Client: The target is an HTH cro/C1-type domain-containing protein: MRTRIKEFRARHDLTQVDLTRMVNVRRETIVFLEKGEYNPPLKLAAKISYQFHEPIEVVFLFDSDELH

The starting nanobody is: QVQLVESGGGLVQAGGSLRLSCAASGNIYKIIRMGWYRQTPGSQRELVATIRYRKGYYAGNTNYVDSVKGRFTISGDNAKNTVYLQMSSLKPEDTAVYYCNLLAELSRSREYGSYWGQGTQVTVSS

Backbone model:
């Protein structure tokens, strides 16, 4: 899974620490998400997308192989 | 439970001024960051200005997008849990719904919350 979290975070002038506080996770969780090395629970994906005021599918990008 | 209410919007002629307020209600220990955003129909919500608090008050911890620099000023009143956007030299392209987003520490135990307001309409006629 790929994400646009780093892109949207920059648009909102947010640090990784800001985002961890906004969604109540450890900083390493955001680091792994931005690297595409962690698949978040649906609620966490929704909270991050809500913070950016974007649909989940705009922020979190699934390869077609992941959906089969 | 924290709620944000934006106010101060309205109709104004080009060159005019408005002062927006974002008031937070509920149990807040400290405001960490407040951001003003704006959105027109069919577009993404766009950052306008941010203020980041240190020790409950600020000197110079503000940031602005280029299109509003020198015209808009963000400021806060932590005693009232309120942040302001003073808008001057308004242009028709400033017409939008303005939203605030709050990052706050909710208690001394480092519990945090992030909140969006409902928005206030600003309309600048030519």
């Amino acid at each position: 899974m790929r994400t646009r979290i780093k892109e949207f975070r920059a648009r909102h002038d947010l640090t990784q620490v800001d985002l961890t506080r906004m969604v109540n996770v450890r900083r390493e969780t955001i680091v792994f998400l931005e690297k595409g090395e962690y698949n978040p629970p649906l609620k966490l994906a929704a909270k991050i997308s809500y913070q950016f005021h974007e649909p989940i599918e705009v922020v979190f990008l699934f390869d077609s192989d992941e959906l089969h | 439970q924290v709620q944000l209410v934006e106010s101060g919007g309205g109709l104004v002629q080009a060159g005019g001024s408005l002062r927006l307020s974002c008031a937070a209600s509920g149990n807040i220990y400290k405001i960490i960051r407040m951001g003003w955003y704006r959105q027109t129909p069919g577009s993404q919500r766009e950052l306008v200005a941010t203020i980041r608090y240190r020790k409950g008050y600020y000197a110079g911890n503000t940031n602005y997008v280029d299109s509003v620099k020198g015209r808009f000023t963000i400021s806060g009143d932590n005693a009232k849990n309120t942040v302001y956007l003073q808008m001057s030299s308004l242009k028709p392209e400033d017409t939008a719904v303005y939203y605030c987003n709050l990052l706050a520490e909710l208690s001394r135990s480092r519990e945090y919350g992030s909140y969006w307001g409902q928005g206030t309409q600003v309309t600048v006629s030519s």

Consultant: All structures and outcomes here are computed predictions, not measurements.

Client: Numbering sequentially along each chain, the first step changes the binder's Leu103 to Pro. This CDR3 leucine rests against the target's helical Asp18, Arg21 and Met22.

Consultant: Predicted binding is much weaker, and no reliable pose emerges. Proline probably removes useful packing and constrains the backbone.

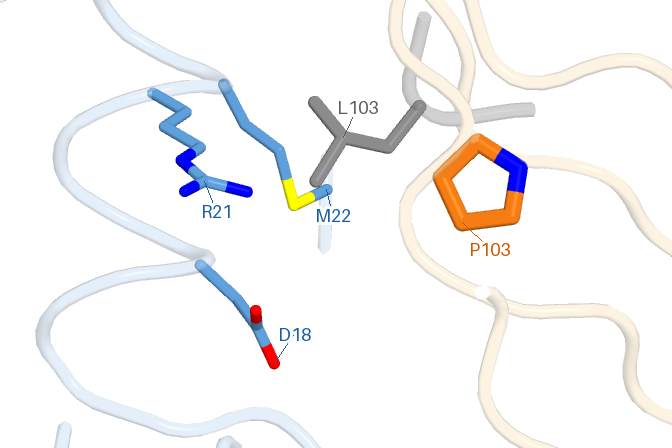
Leu103 to Pro, with the old side chain gray, the new one orange and the target's Asp18, Arg21 and Met22 blue. Only one of the repeated predictions is pictured each time, with dashes for its possible hydrogen bonds; the text counts only contacts that most of the models share.

Client: What about Leu103 to Phe, against the same patch?

Consultant: It is predicted to bind worse. Phenylalanine reaches the same residues, but contacts elsewhere with the target's His12, Leu14 and Glu54 are lost. The ring may be too bulky to seat comfortably.

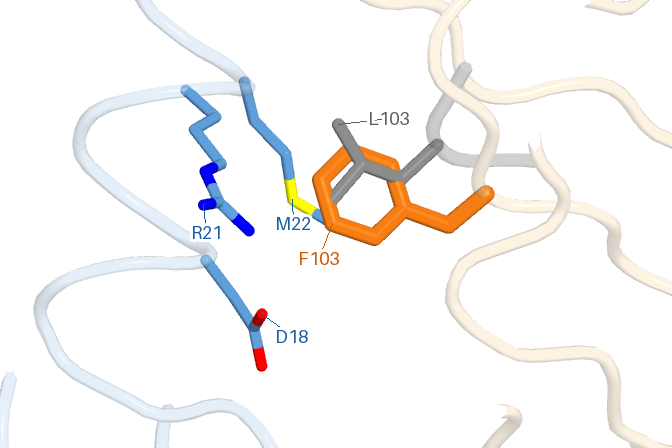
Leu103 to Phe beside the target's Asp18, Arg21 and Met22.

Client: Next, Leu103 to Val comes with Tyr58 to Phe in CDR2, and Arg108 to Gly and Gly113 to Lys in CDR3. Only the leucine has steady target contacts.

Consultant: Predicted binding is about the same, so the starting design remains the current lead. Valine only grazes the target's Met22, and the other three make no lasting contact. The binder's Arg33 gains a salt bridge to the target's Asp13, perhaps offsetting lost contacts.

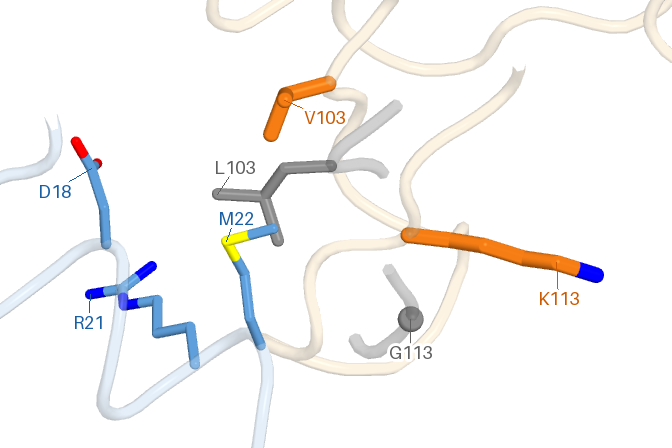
Leu103 to Val and Gly113 to Lys, with the target's Asp18, Arg21 and Met22.

Client: And Lys55 to Tyr? This CDR2 lysine doesn't consistently touch the target.

Consultant: There is essentially no change in predicted binding. Tyrosine makes no steady contact either, and the change isn't kept.

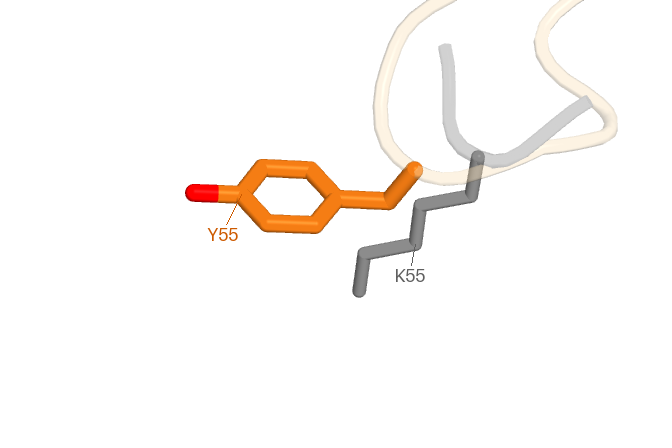
Lys55 to Tyr, with no target residue close enough to draw.

Client: What does Leu103 to Ala do at the target's Asp18, Arg21 and Met22 patch?

Consultant: It is predicted to bind far worse, without a dependable pose. A lone methyl group is probably too little, even though valine is tolerated alongside other changes.

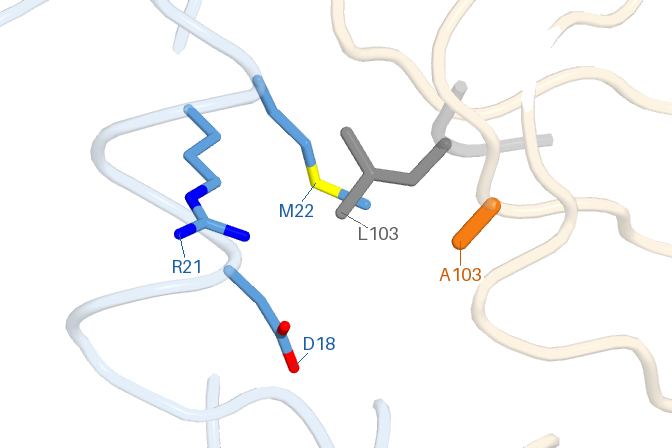
Leu103 to Ala near the target's Asp18, Arg21 and Met22.

Client: In CDR1, Arg33 hydrogen-bonds to the backbone of the target's His12 and lies against its Leu14. How does Arg33 to Ala fare?

Consultant: Predicted binding is much weaker, and the placement becomes uncertain. Alanine lacks both the reach and the side-chain donors for that bond.

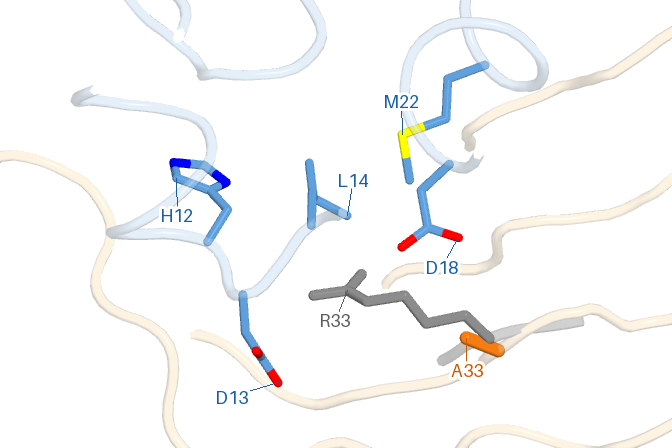
Arg33 to Ala, overlaid on the earlier pose near the target's His12, Asp13 and Leu14.

Client: And Arg33 to Asp, replacing those same contacts?

Consultant: That is also predicted to bind far worse, with no trustworthy pose. Aspartate may be repelled by the target's Asp13 and Asp18, but alanine's result suggests that losing arginine is enough.

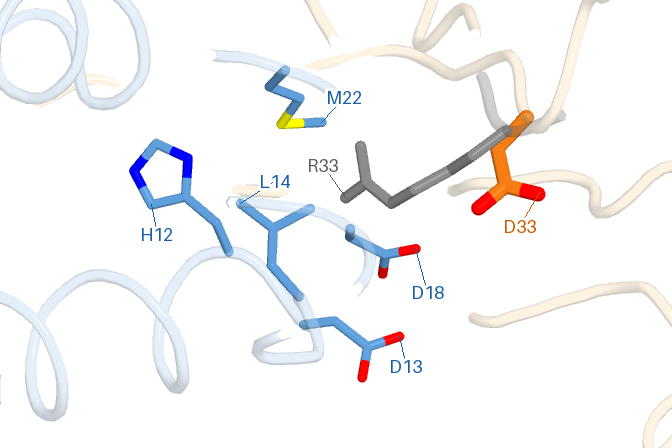
Arg33 to Asp, overlaid on the earlier pose near the target's His12, Asp13 and Asp18.

Client: How about Leu103 to Asp, where leucine meets the target's Asp18, Arg21 and Met22?

Consultant: Predicted binding is far weaker, and no clear pose forms. Despite the nearby arginine, a carboxylate probably sits badly between methionine and another acid.

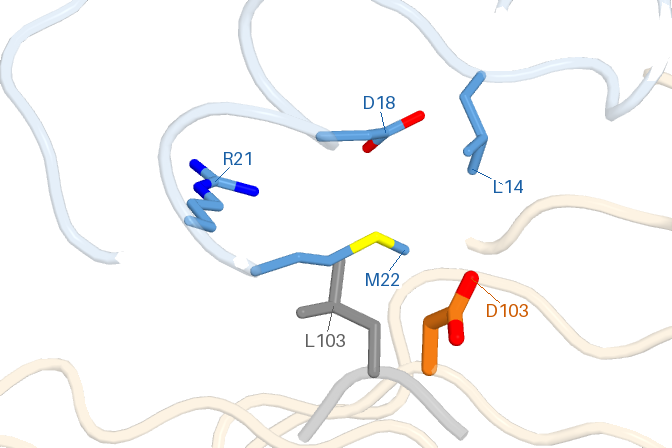
Leu103 to Asp among the target's Leu14, Asp18, Arg21 and Met22.

Client: Now Ile32 to Gly in CDR1 joins Arg52 to Asn, Lys55 to Tyr and Tyr58 to Phe in CDR2. Ile32 brushes the target's Arg21, Arg52 forms a salt bridge with its Asp18, and the others lack steady contacts.

Consultant: The combination is predicted to bind much worse and has no reliable placement. Losing the salt bridge is the likeliest cause, though this step can't isolate it.

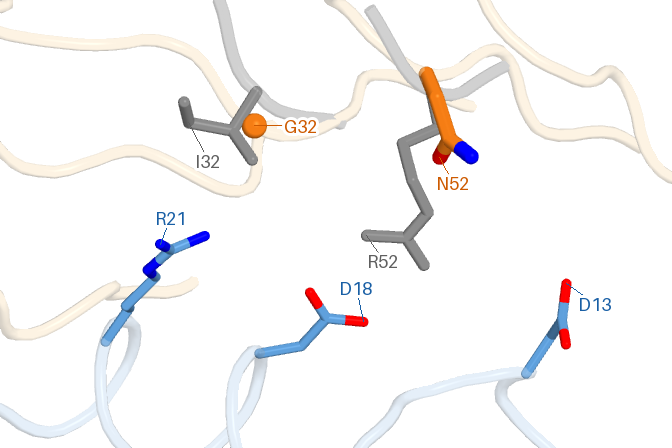
Arg52 to Asn and Ile32 to Gly, overlaid on the earlier pose with the target's Asp13, Asp18 and Arg21.

Client: What about Arg52 to Gln alone, at that bridge to the target's Asp18?

Consultant: Again predicted binding is far weaker, with the pose unresolved. Glutamine is polar but shorter and neutral, which suggests that arginine's charge and reach matter.

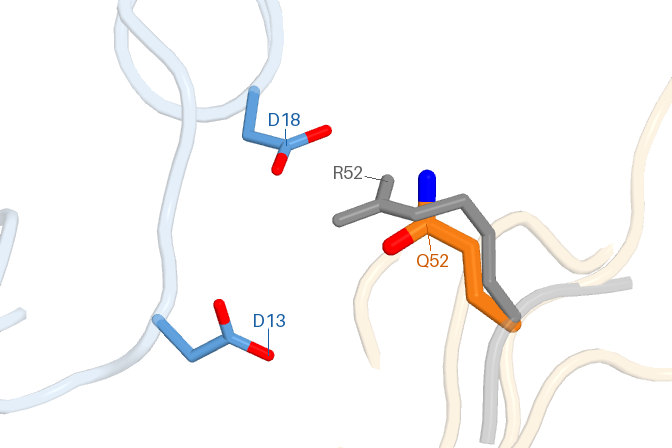
Arg52 to Gln, overlaid on the earlier pose near the target's Asp13 and Asp18.

Client: Tyr112 in CDR3 leans on the target's Arg21. What happens with Tyr112 to Glu?

Consultant: It is predicted to bind worse. Glutamate finds no steady partner, the pose shifts, and hydrogen bonds to the target's Gln51 and His53 drop out. An opposite charge apparently doesn't replace the ring's packing.

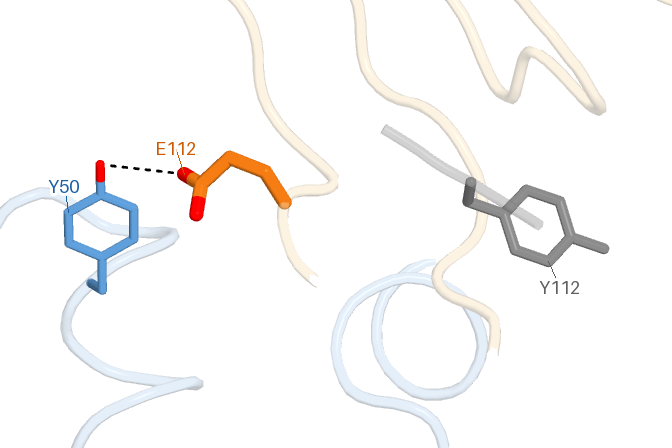
Tyr112 to Glu near the target's Tyr50, with the old binder overlaid on the new pose.

Client: Next is Thr50 to Ile in CDR2, where threonine hydrogen-bonds to Asp13 in a target loop.

Consultant: Predicted binding is weaker. Isoleucine still touches that aspartate but has no hydroxyl, probably leaving the acid less well satisfied.

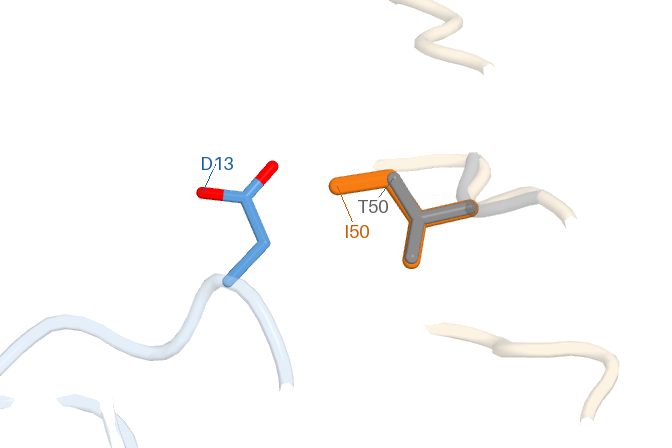
Thr50 to Ile beside the target's Asp13.

Client: And Tyr112 to Lys, replacing the ring against the target's Arg21?

Consultant: This is predicted to bind far worse, with no convincing pose. Lysine lacks tyrosine's flat packing surface, though the cause remains uncertain.

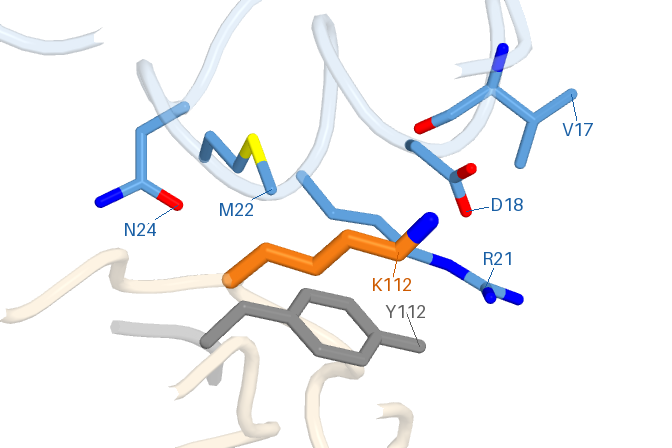
Lys replacing Tyr112, overlaid on the earlier pose near the target's Asp18, Arg21 and Met22.

Client: Ser114 in CDR3 touches the target's Met22 and hydrogen-bonds to its helical Gln51. What of Ser114 to Gly?

Consultant: Predicted binding is stronger, making this the current lead. Glycine bonds to the target's Gln51 through its backbone, while the binder's Asn101 loses its bond there. Framework Trp116 now touches the target's His12, so a local resettling may explain the gain.

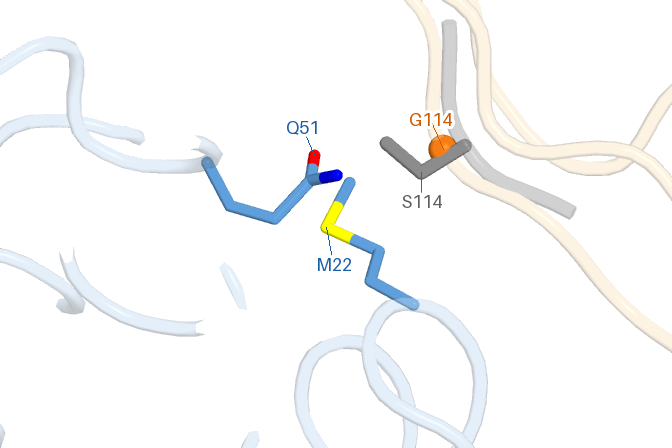
Ser114 to Gly beside the target's Met22 and Gln51.

Client: On that lead come Arg52 to Lys, Leu103 to Ile, Gly113 to Asn and Gly114 to Leu. On the target, Arg52 holds Asp18 and the Asp13 backbone, Leu103 covers its usual patch, Gly113 skims Arg21, and Gly114 bonds to Gln51.

Consultant: Together they are predicted to bind much worse. Lysine keeps the salt bridge but loses the backbone bond. Isoleucine and the new leucine pack only against the target's Met22, and asparagine has no steady contact. Several losses may add up.

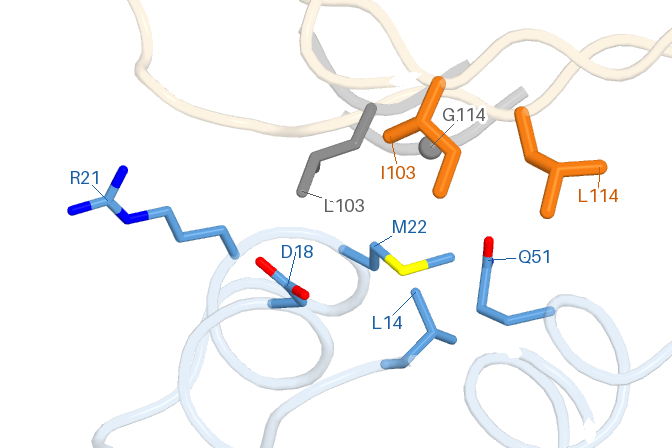
Leu103 to Ile and Gly114 to Leu, with the target's Asp18, Arg21, Met22 and Gln51.

Client: Consider Ile32 to Phe, Thr50 to Glu, Leu103 to Met and Tyr112 to Pro. Thr50 bonds to the target's Asp13, and the other three touch its Arg21, Ile32 only lightly.

Consultant: Predicted binding is far weaker, and no credible pose appears. Glutamate facing aspartate and proline in the loop are both suspects, but neither is tested alone.

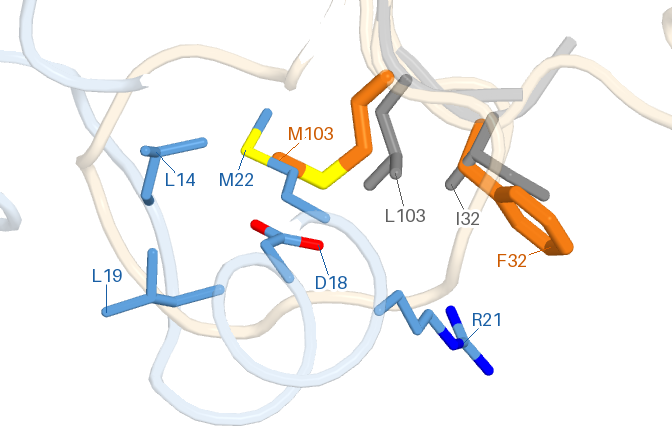
Leu103 to Met and Ile32 to Phe, overlaid on the earlier pose near the target's Asp18, Arg21 and Met22.

Client: What about Ile32 to Gly, Glu111 to Asn, Tyr112 to Arg and Gly114 to Trp? Ile32 grazes the target's Arg21, Tyr112 rests on it, Gly114 bonds to its Gln51, and Glu111 in CDR3 has no steady partner.

Consultant: This set is predicted to bind better and becomes the current lead, in a shifted pose. Trp114 spans the target's His12, Leu14 and Met22 and hydrogen-bonds to its Gln51 side chain and backbone. Asn111 packs against the target's Met22 and bonds to its backbone, while Gly32 makes no steady contact.

Arg112 forms a salt bridge with the target's Asp18, packs on its Arg21 and Met22, and bonds backbone to backbone with Arg21, despite their like charges. Broader packing and new polar bonds probably help, but no single change can take the credit.

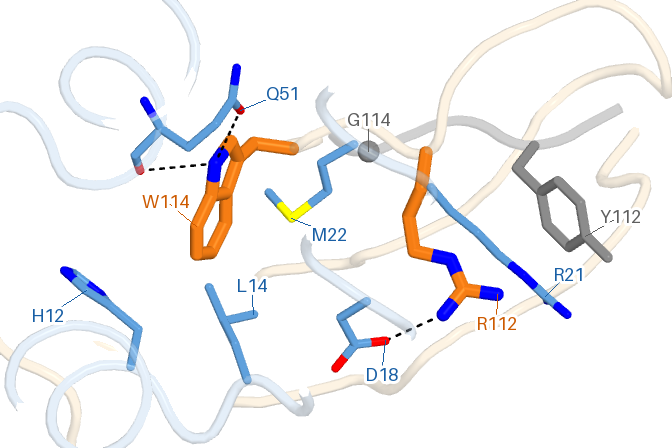
Gly114 to Trp and Tyr112 to Arg by the target's His12, Asp18, Met22 and Gln51, with the old binder overlaid on the new pose.

Client: Leu103 now contacts the target's Leu14, Asp18 and Met22. How does Leu103 to Phe do here?

Consultant: Predicted binding is much weaker. The ring keeps those partners, but the binder's Trp114 loses a hydrogen bond to the target's Gln51, suggesting crowding.

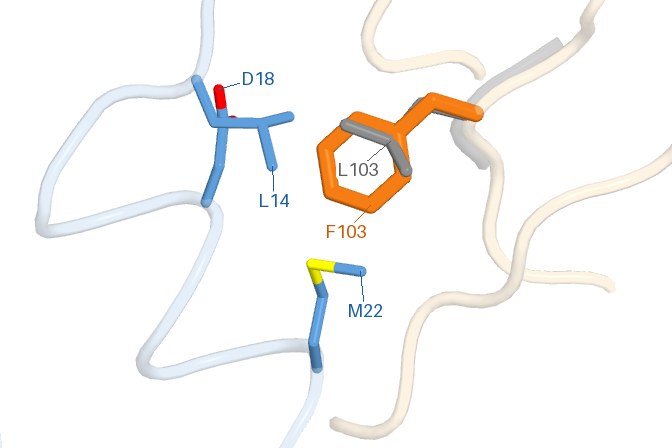
Leu103 to Phe against the target's Leu14, Asp18 and Met22.

Client: And Glu105 to Phe? This CDR3 glutamate forms a salt bridge with the target's Arg21.

Consultant: It is predicted to bind far worse. Phenylalanine packs against the arginine but can't balance its charge, which may matter with the binder's Lys30 and Arg112 nearby. Contacts elsewhere with the target's Asp13, Leu14 and Gln51 also go.

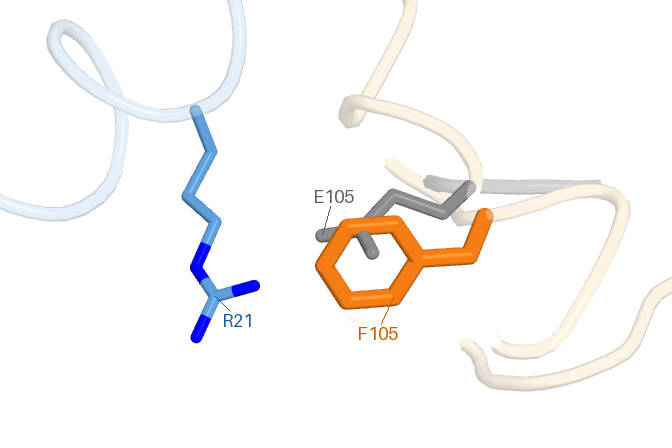
Glu105 to Phe beside the target's Arg21.

Client: Which design is best overall?

Consultant: The one carrying Ile32 to Gly, Glu111 to Asn, Tyr112 to Arg and Ser114 to Trp, by way of glycine. Its predicted binding is far stronger than the start's, though its modelled interface is only moderately certain.

Its sequence is: QVQLVESGGGLVQAGGSLRLSCAASGNIYKIGRMGWYRQTPGSQRELVATIRYRKGYYAGNTNYVDSVKGRFTISGDNAKNTVYLQMSSLKPEDTAVYYCNLLAELSRSRNRGWYWGQGTQVTVSS

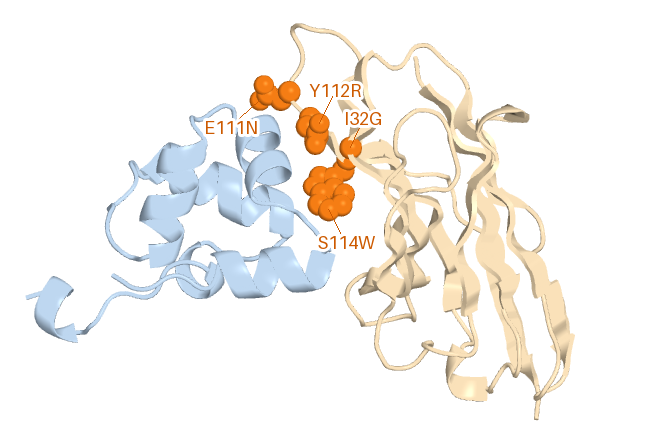
The final complex, with the target pale blue, the binder pale orange and side chains that differ from the start as orange spheres.

Client: So what does this target want from a binder?

Consultant: The predictions favor arginines at binder positions 33 and 52, reaching the target's His12 backbone and Asp18 respectively. They favor Thr50's hydroxyl for the target's Asp13, Glu105's acid for its Arg21, and a medium-sized aliphatic residue at 103, with leucine best supported. Trp114, Arg112 and Asn111 are favored as a group with Gly32, covering the target's Met22 and bonding to its Asp18 and Gln51.

They disfavor replacing the arginines at 33 and 52, or trading the polar groups at 50 and 105 for hydrophobic ones. At 103, avoid proline, alanine, aspartate and phenylalanine. At 112, charge alone appears insufficient, since lysine and glutamate each weaken predicted binding.